A ranked series of minibinder variants against gluconokinase

The starting design was an 88-residue helical minibinder, modelled with several helices and a central loop lying against its target, gluconokinase. Every structure and binding effect described here was computed rather than measured, and however plausible, remains a prediction.

Target sequence: MSTAPSQPQFEPARIIIVMGVSSSGKSTIGAALGRALHAPFLDGDKYHPEANVEKMRNGIPLTDEDRWPWLEALSAALVEAAEKKNVAVGACSALRKTYRDFITEKAGEPVLFVYLDGSRDVIGERMAKRHHEYMPTSLLDSQFATLEVPDPDTENVLKVPVTDPVNRIVTTVTAALPQHKSFKRWQ

Starting design: QSSSDFWNDDKNPALNRIIRKFAEVFRKFGIDLSEERIREALKEFGPLFDENMDFLTPETIGKIFGFTPEQQKKYEEGVRRAREAAEQ

Binder helix 2 ran along the target's Tyr134 to Leu139 stretch, presenting Ile18, Lys21, Phe22, Val25 and Phe29. On either side, binder Arg17 and Lys28 formed salt bridges with target Asp141 and Glu133, while Phe6 and Trp7 from binder helix 1 covered target Ser142. From helix 3, binder Phe45 and Leu48 met a target loop at Pro61 and Leu62, and Phe49 reached target Leu139. In the binder's central loop, Met53 lay against target Met127 and Leu139, and Phe55 against target His48 and Met56. Each trial was built on and compared with the incumbent, the best design up to that point.

1. E51D/A82E was predicted to be tolerated, leaving the starting design as the incumbent. In the binder loop, Glu51 had rested against target Arg67; the shorter Asp51 formed a salt bridge with it, touched target Trp70 and hydrogen bonded to target Ser93. In binder helix 5, Glu82 gave up alanine's faint contact with target Tyr134. The added polar contacts brought the pair no net gain.

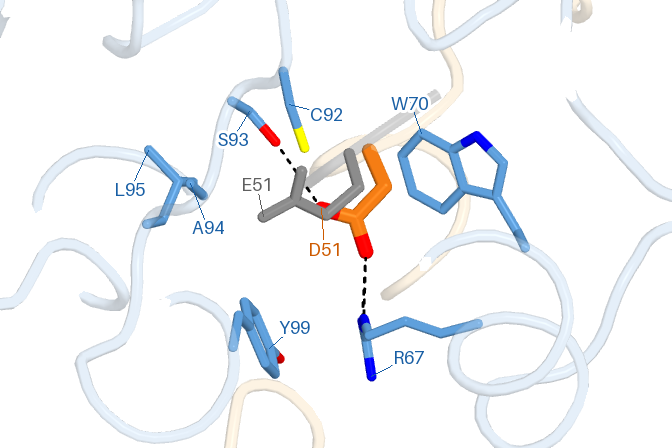
E51D near target Arg67, Trp70 and Ser93, with the old side chain gray, the new one orange and target residues blue. Only one of the repeated predictions is pictured each time, with dashes for its possible hydrogen bonds; the text goes by what most predictions agree on, which may be fewer bonds.

2. I18H/K21L was predicted to weaken binding and was dropped. In binder helix 2, Ile18 had covered target Ser138 and Leu139, and Lys21 had lain against target Pro136. The variant could not be placed reliably, so its contacts were unknown. A polar histidine may have been a poor neighbour for target Leu139, but either substitution could have been responsible.

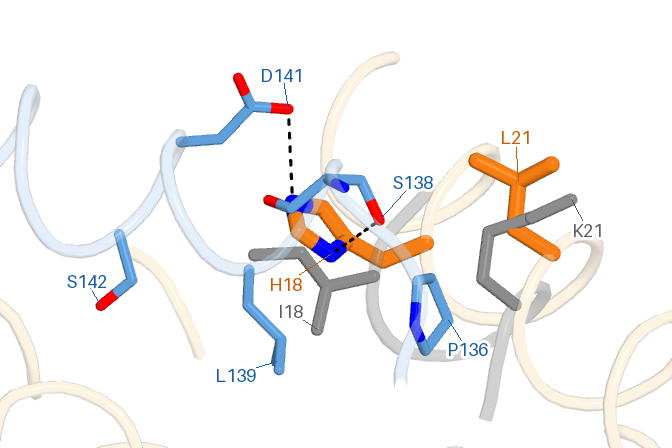
I18H/K21L beside target Pro136, Ser138 and Leu139.

3. K63Q/A82T left the modelled interaction about level and was not kept. Lys63, in binder helix 4, had only grazed target Gly59, and glutamine found no lasting partner. Binder Thr82 reached further than alanine, meeting target His132 and Tyr134, without evident benefit.

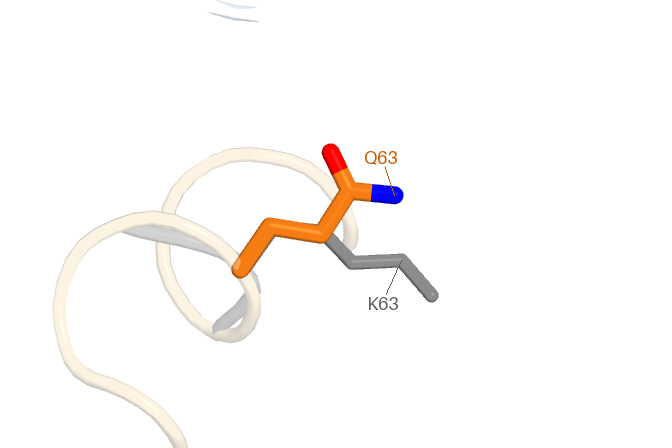
K63Q, with the old binder laid onto the new pose and no target residue near enough to draw.

4. R17K/F29I, both in binder helix 2, was predicted to be tolerated, and the incumbent stayed. Lys17 lost arginine's salt bridge to target Asp141, lying instead against target Ser138 and near the like charge of target Arg120. Binder Ile29 preserved phenylalanine's contact with target Tyr134. The salt bridge therefore seemed dispensable, at least in this pairing.

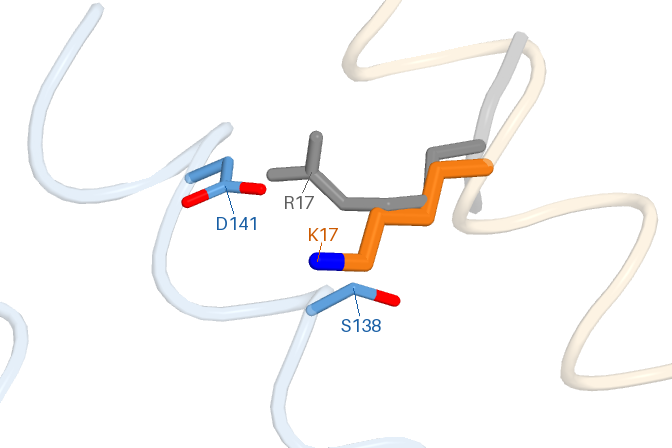
R17K beside target Ser138 and Asp141.

5. A82L made no appreciable difference to predicted binding and was set aside. Where binder Ala82 had just brushed target Tyr134, leucine settled against both Glu133 and Tyr134. With glutamate and threonine also accommodated in earlier pairs, this helix 5 position appeared to contribute little.

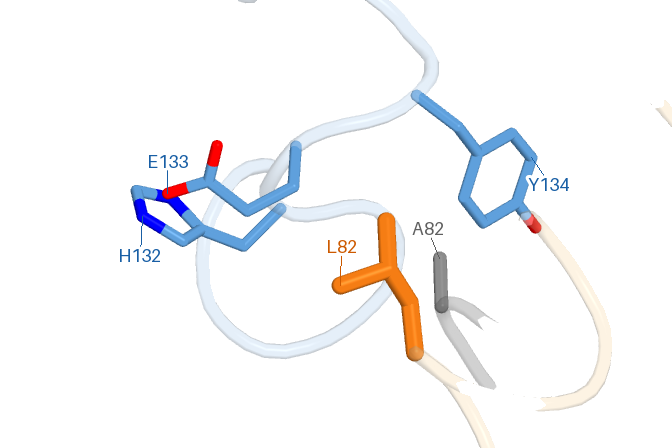
A82L near target His132, Glu133 and Tyr134.

6. F22Y was predicted to be neutral, so the incumbent was unchanged. In binder helix 2, tyrosine lay against target Pro136 and Leu139 just as phenylalanine had. The shared aromatic ring probably supplied what this nonpolar patch needed, with the hydroxyl adding little.

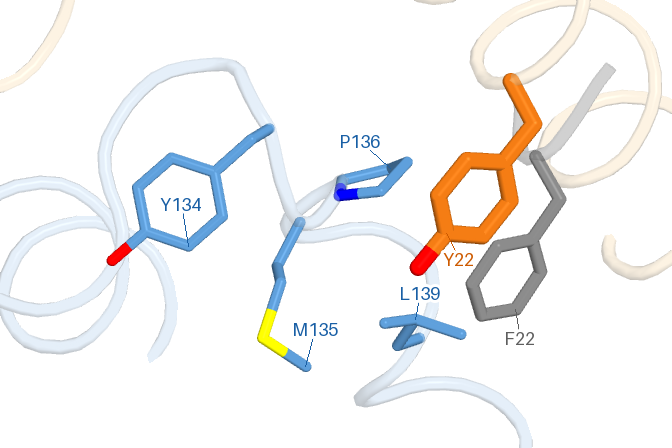
F22Y beside target Pro136 and Leu139.

7. With S3F/L56N, the modelled interaction held steady, and neither substitution was retained. In binder helix 1, Ser3's hydrogen bond to target Asp64 gave way to a phenyl ring against target Arg67 and Thr146, possibly an even trade. Binder loop position 56 had no consistent target partner as either leucine or asparagine.

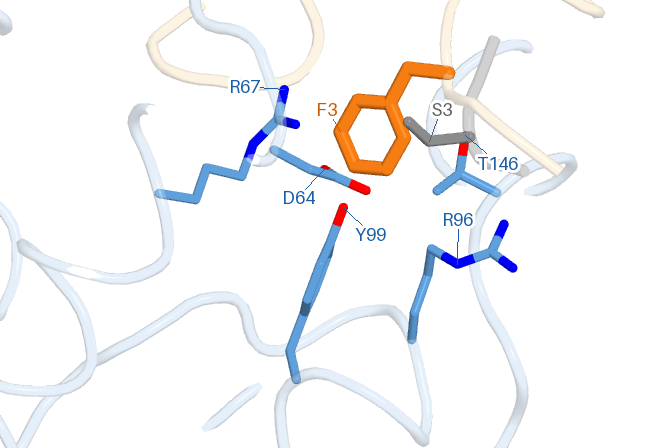
S3F near target Asp64, Arg67 and Thr146.

8. V25L/L48V was predicted to strengthen binding and became the incumbent. In binder helix 2, Val25 had touched only target Tyr134, whereas the longer leucine also reached Met135. In binder helix 3, the smaller Val48 kept just a trace of leucine's contact with target Leu62. Target Tyr134 also changed partners, gaining a backbone hydrogen bond with binder Leu56 and contact with binder Pro58, while losing binder Phe29 and its hydrogen bond with binder Arg83. Fuller hydrophobic coverage of this stretch was a plausible cause, although neither substitution was tested alone.

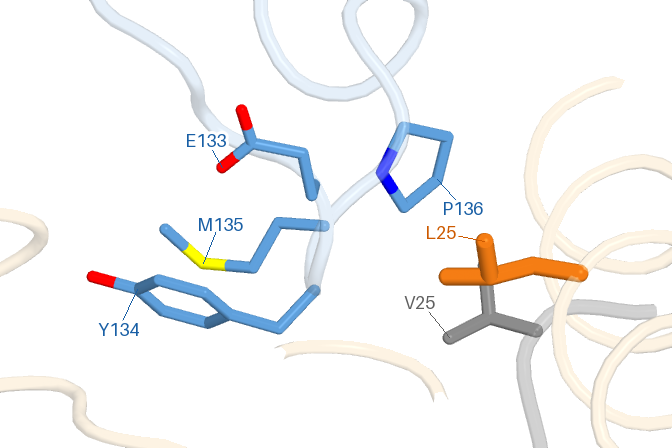
V25L beside target Tyr134, Met135 and Pro136.

9. With V48P/M53T, the modelled interaction got weaker, and the incumbent stood. Binder Met53 had stretched from the loop to target Ser22, Met127, Met135 and Leu139; threonine offered only a hydrogen bond to Ser22. Binder Pro48 met target Gly59 and Pro61, replacing valine's marginal contact with Leu62. Removing a long side chain from a largely hydrophobic site probably hurt, though proline may also have strained helix 3.

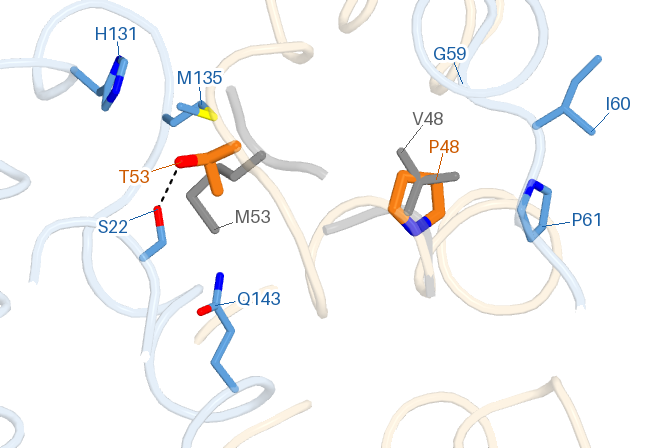
V48P/M53T near target Ser22, Gly59, Pro61 and Met135.

10. K21E was predicted to be advantageous and was carried forward. Glu21, in binder helix 2, preserved lysine's contact with target Pro136 and added a hydrogen bond to target Ser138. That serine sat near the start of a target helix, where negative charge is often favourable. With no other contact changing, the new bond was the likeliest explanation.

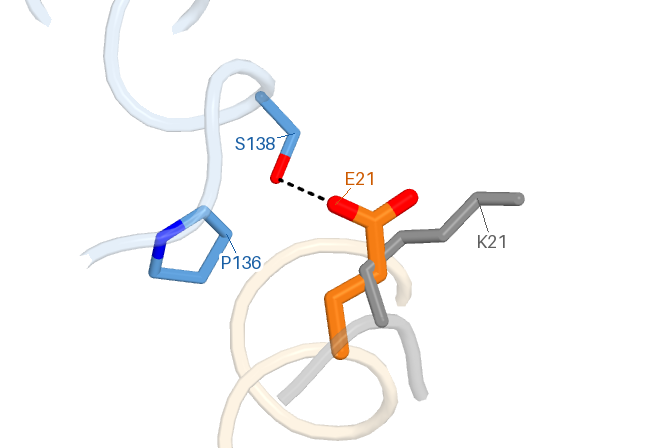
K21E beside target Pro136 and Ser138.

11. E51L/A82R was predicted to be tolerated but did not displace the incumbent. Binder Glu51 had by now been hydrogen bonding to the backbone of target Ala94 and Leu95 and touching Tyr99; leucine leaned instead on target Arg67 and Trp70. Binder Arg82 kept alanine's contact with target Glu133 and bonded to the backbone of target His132. Both positions seemed open to very different chemistry.

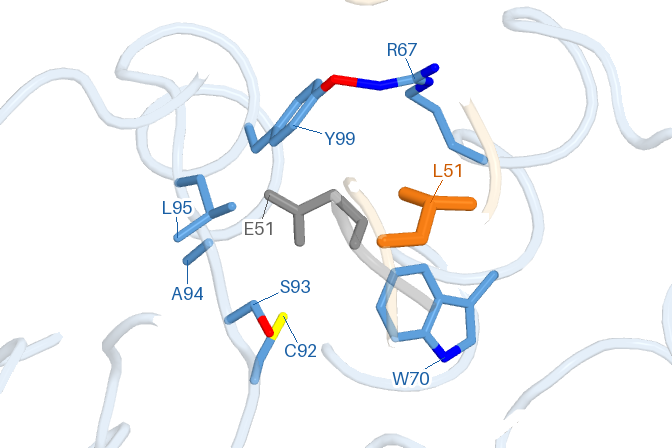
E51L near target Arg67, Trp70, Ala94 and Leu95.

12. I18R/F55A was predicted to be severely damaging and was discarded. Binder Arg18 retained isoleucine's contacts with target Ser138 and Leu139, adding a salt bridge to Asp141 and hydrogen bonds to Ser142 and the Ser138 backbone. However, binder Phe6 and Trp7 lost their hold on target Ser142. In the binder loop, Phe55 had covered target Asp45, His48 and Met56, a surface alanine scarcely reached. The missing ring, crowding by arginine, or both may have outweighed the new polar bonds.

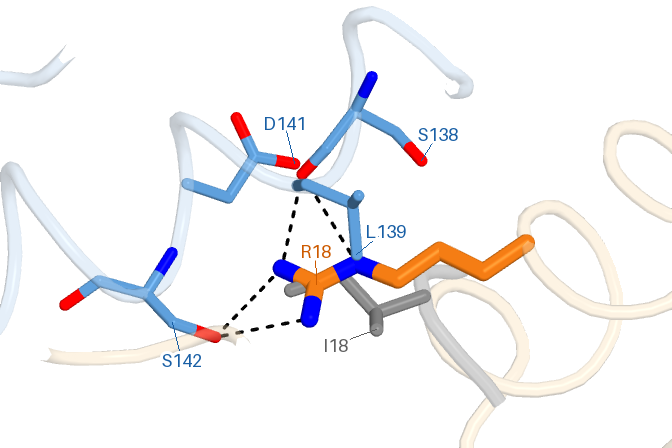
I18R beside target Ser138, Leu139, Asp141 and Ser142.

13. With D5A/F45H, the modelled interaction got much stronger, giving a new incumbent. In binder helix 3, Phe45 had rested on target Pro61 and Thr63, whereas histidine hydrogen bonded to the backbone of target Gly59. Binder Pro47 took up contact with target Pro61, and binder Trp7 gained a hydrogen bond to target Ser142. A ring able to donate a hydrogen bond may have suited the target loop's backbone. Position 5, in binder helix 1, engaged the target in neither form, but alanine could have helped by favouring the helix, so the credit belonged to the pair.

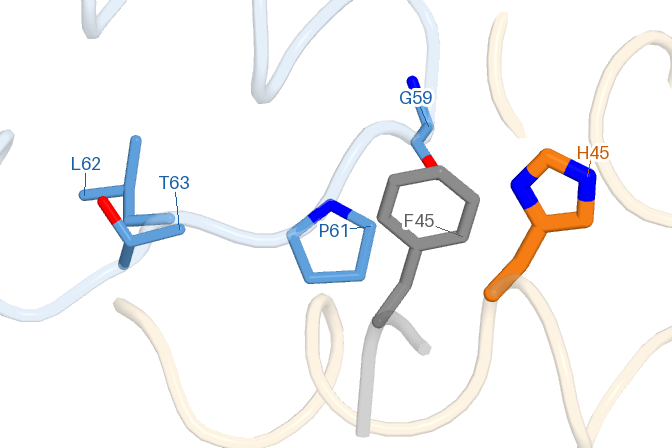
F45H near target Gly59, Pro61 and Thr63.

14. S2E left predicted binding essentially unchanged and was not adopted. Ser2, at the start of binder helix 1, had hydrogen bonded to target Arg96, while glutamate made no persistent contact. A bond so near the chain's end was probably worth little.

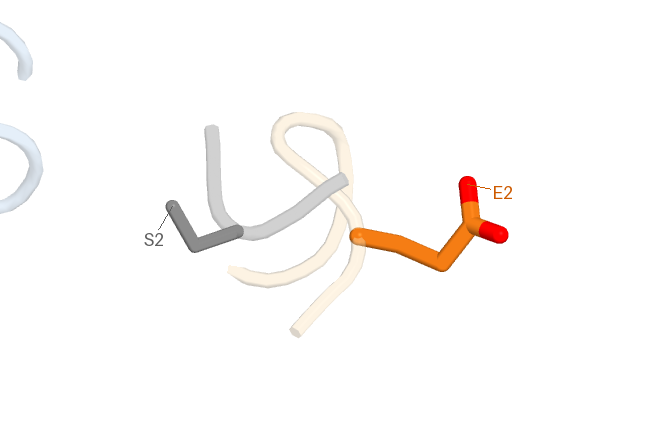
S2E, with the old binder overlaid on the new pose and no target residue close enough to show.

15. T60D was predicted to weaken binding greatly, so the incumbent kept its threonine. Thr60, in binder helix 4, had nestled against target Arg57 and hydrogen bonded to its backbone. Aspartate hardly reached that residue despite their opposite charges, and binder Phe55 came away from target Asp45 and His48. The site likely depended on threonine's hydroxyl as a hydrogen bond donor, a role a carboxylate cannot fill.

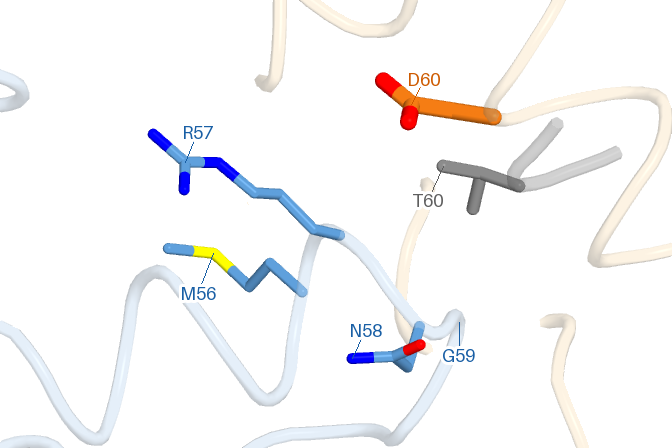
T60D beside target Met56, Arg57 and Asn58.

16. I18M/N52L was predicted to be damaging and was not carried forward. Binder Met18 touched target Ser138 and Leu139, as isoleucine had. In the binder loop, Leu52 stayed against target Asp45 but lost asparagine's hydrogen bond to it, and binder Phe55 lost contact with target Asp45 and His48. Placing a nonpolar group against a carboxylate may have been costly, although a poorer fit by methionine could not be excluded.

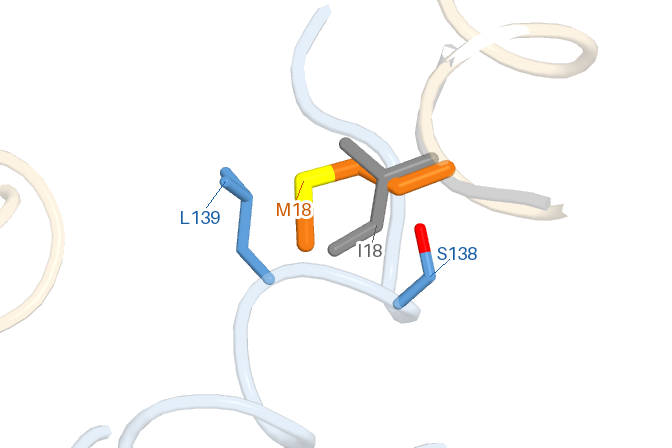
I18M beside target Ser138 and Leu139.

17. E51D, this time alone, was predicted to be tolerated, and the incumbent remained. Binder Asp51 preserved glutamate's salt bridge to target Arg67 and its contact with target Leu62, losing target Met56 while gaining a backbone hydrogen bond with target Gln143. As in trial 1, the length of the acid seemed to matter little.

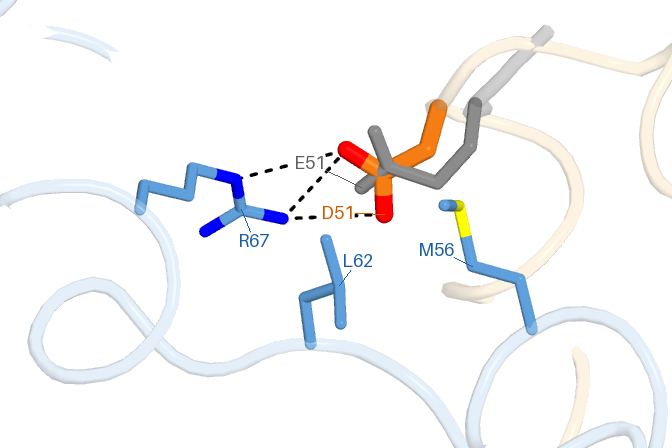
E51D near target Met56, Leu62 and Arg67.

The best design overall came from trial 13. It carried D5A/K21E/V25L/F45H/L48V, had a confidently modelled interface and was predicted to bind far more strongly than the start.

Final design: QSSSAFWNDDKNPALNRIIREFAELFRKFGIDLSEERIREALKEHGPVFDENMDFLTPETIGKIFGFTPEQQKKYEEGVRRAREAAEQ

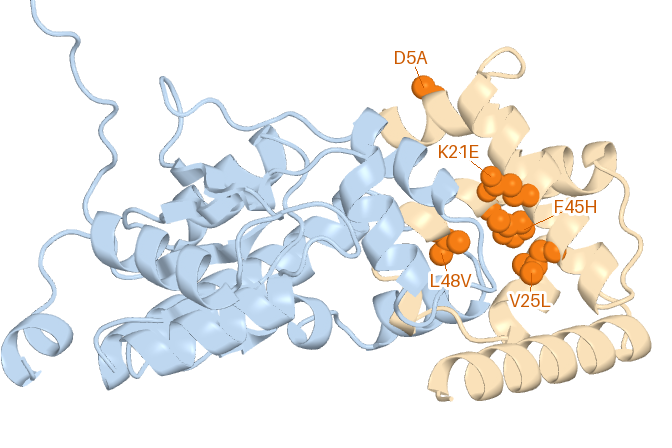
The final complex, with the target pale blue, the binder pale orange and side chains that differ from the start as orange spheres.

Taken together, the predictions favoured hydrophobic cover over target Tyr134, Met135, Pro136 and Leu139, supplied by binder Ile18, an aromatic ring at 22, Leu25, Phe49 and the long Met53. Binder Phe6 and Trp7 extended that cover to target Ser142, and Phe55 to target His48 and Met56. Around these contacts, the clearest preferences were for hydrogen bonding side chains: binder Glu21 facing target Ser138, and binder Thr60 facing the backbone of target Arg57. Paired substitutions also pointed to binder His45 and a compact Val48 along the target's Gly59 to Pro61 loop, and to binder Asn52 beside target Asp45.

The predictions argued against aspartate at binder position 60 and, with less certainty about the individual causes, against shrinking Met53 or Phe55, making position 52 nonpolar or replacing Ile18. Binder positions 2, 3, 17, 29, 51, 56, 63 and 82 accepted the substitutions tried, and extra contacts there did not translate into stronger predicted binding.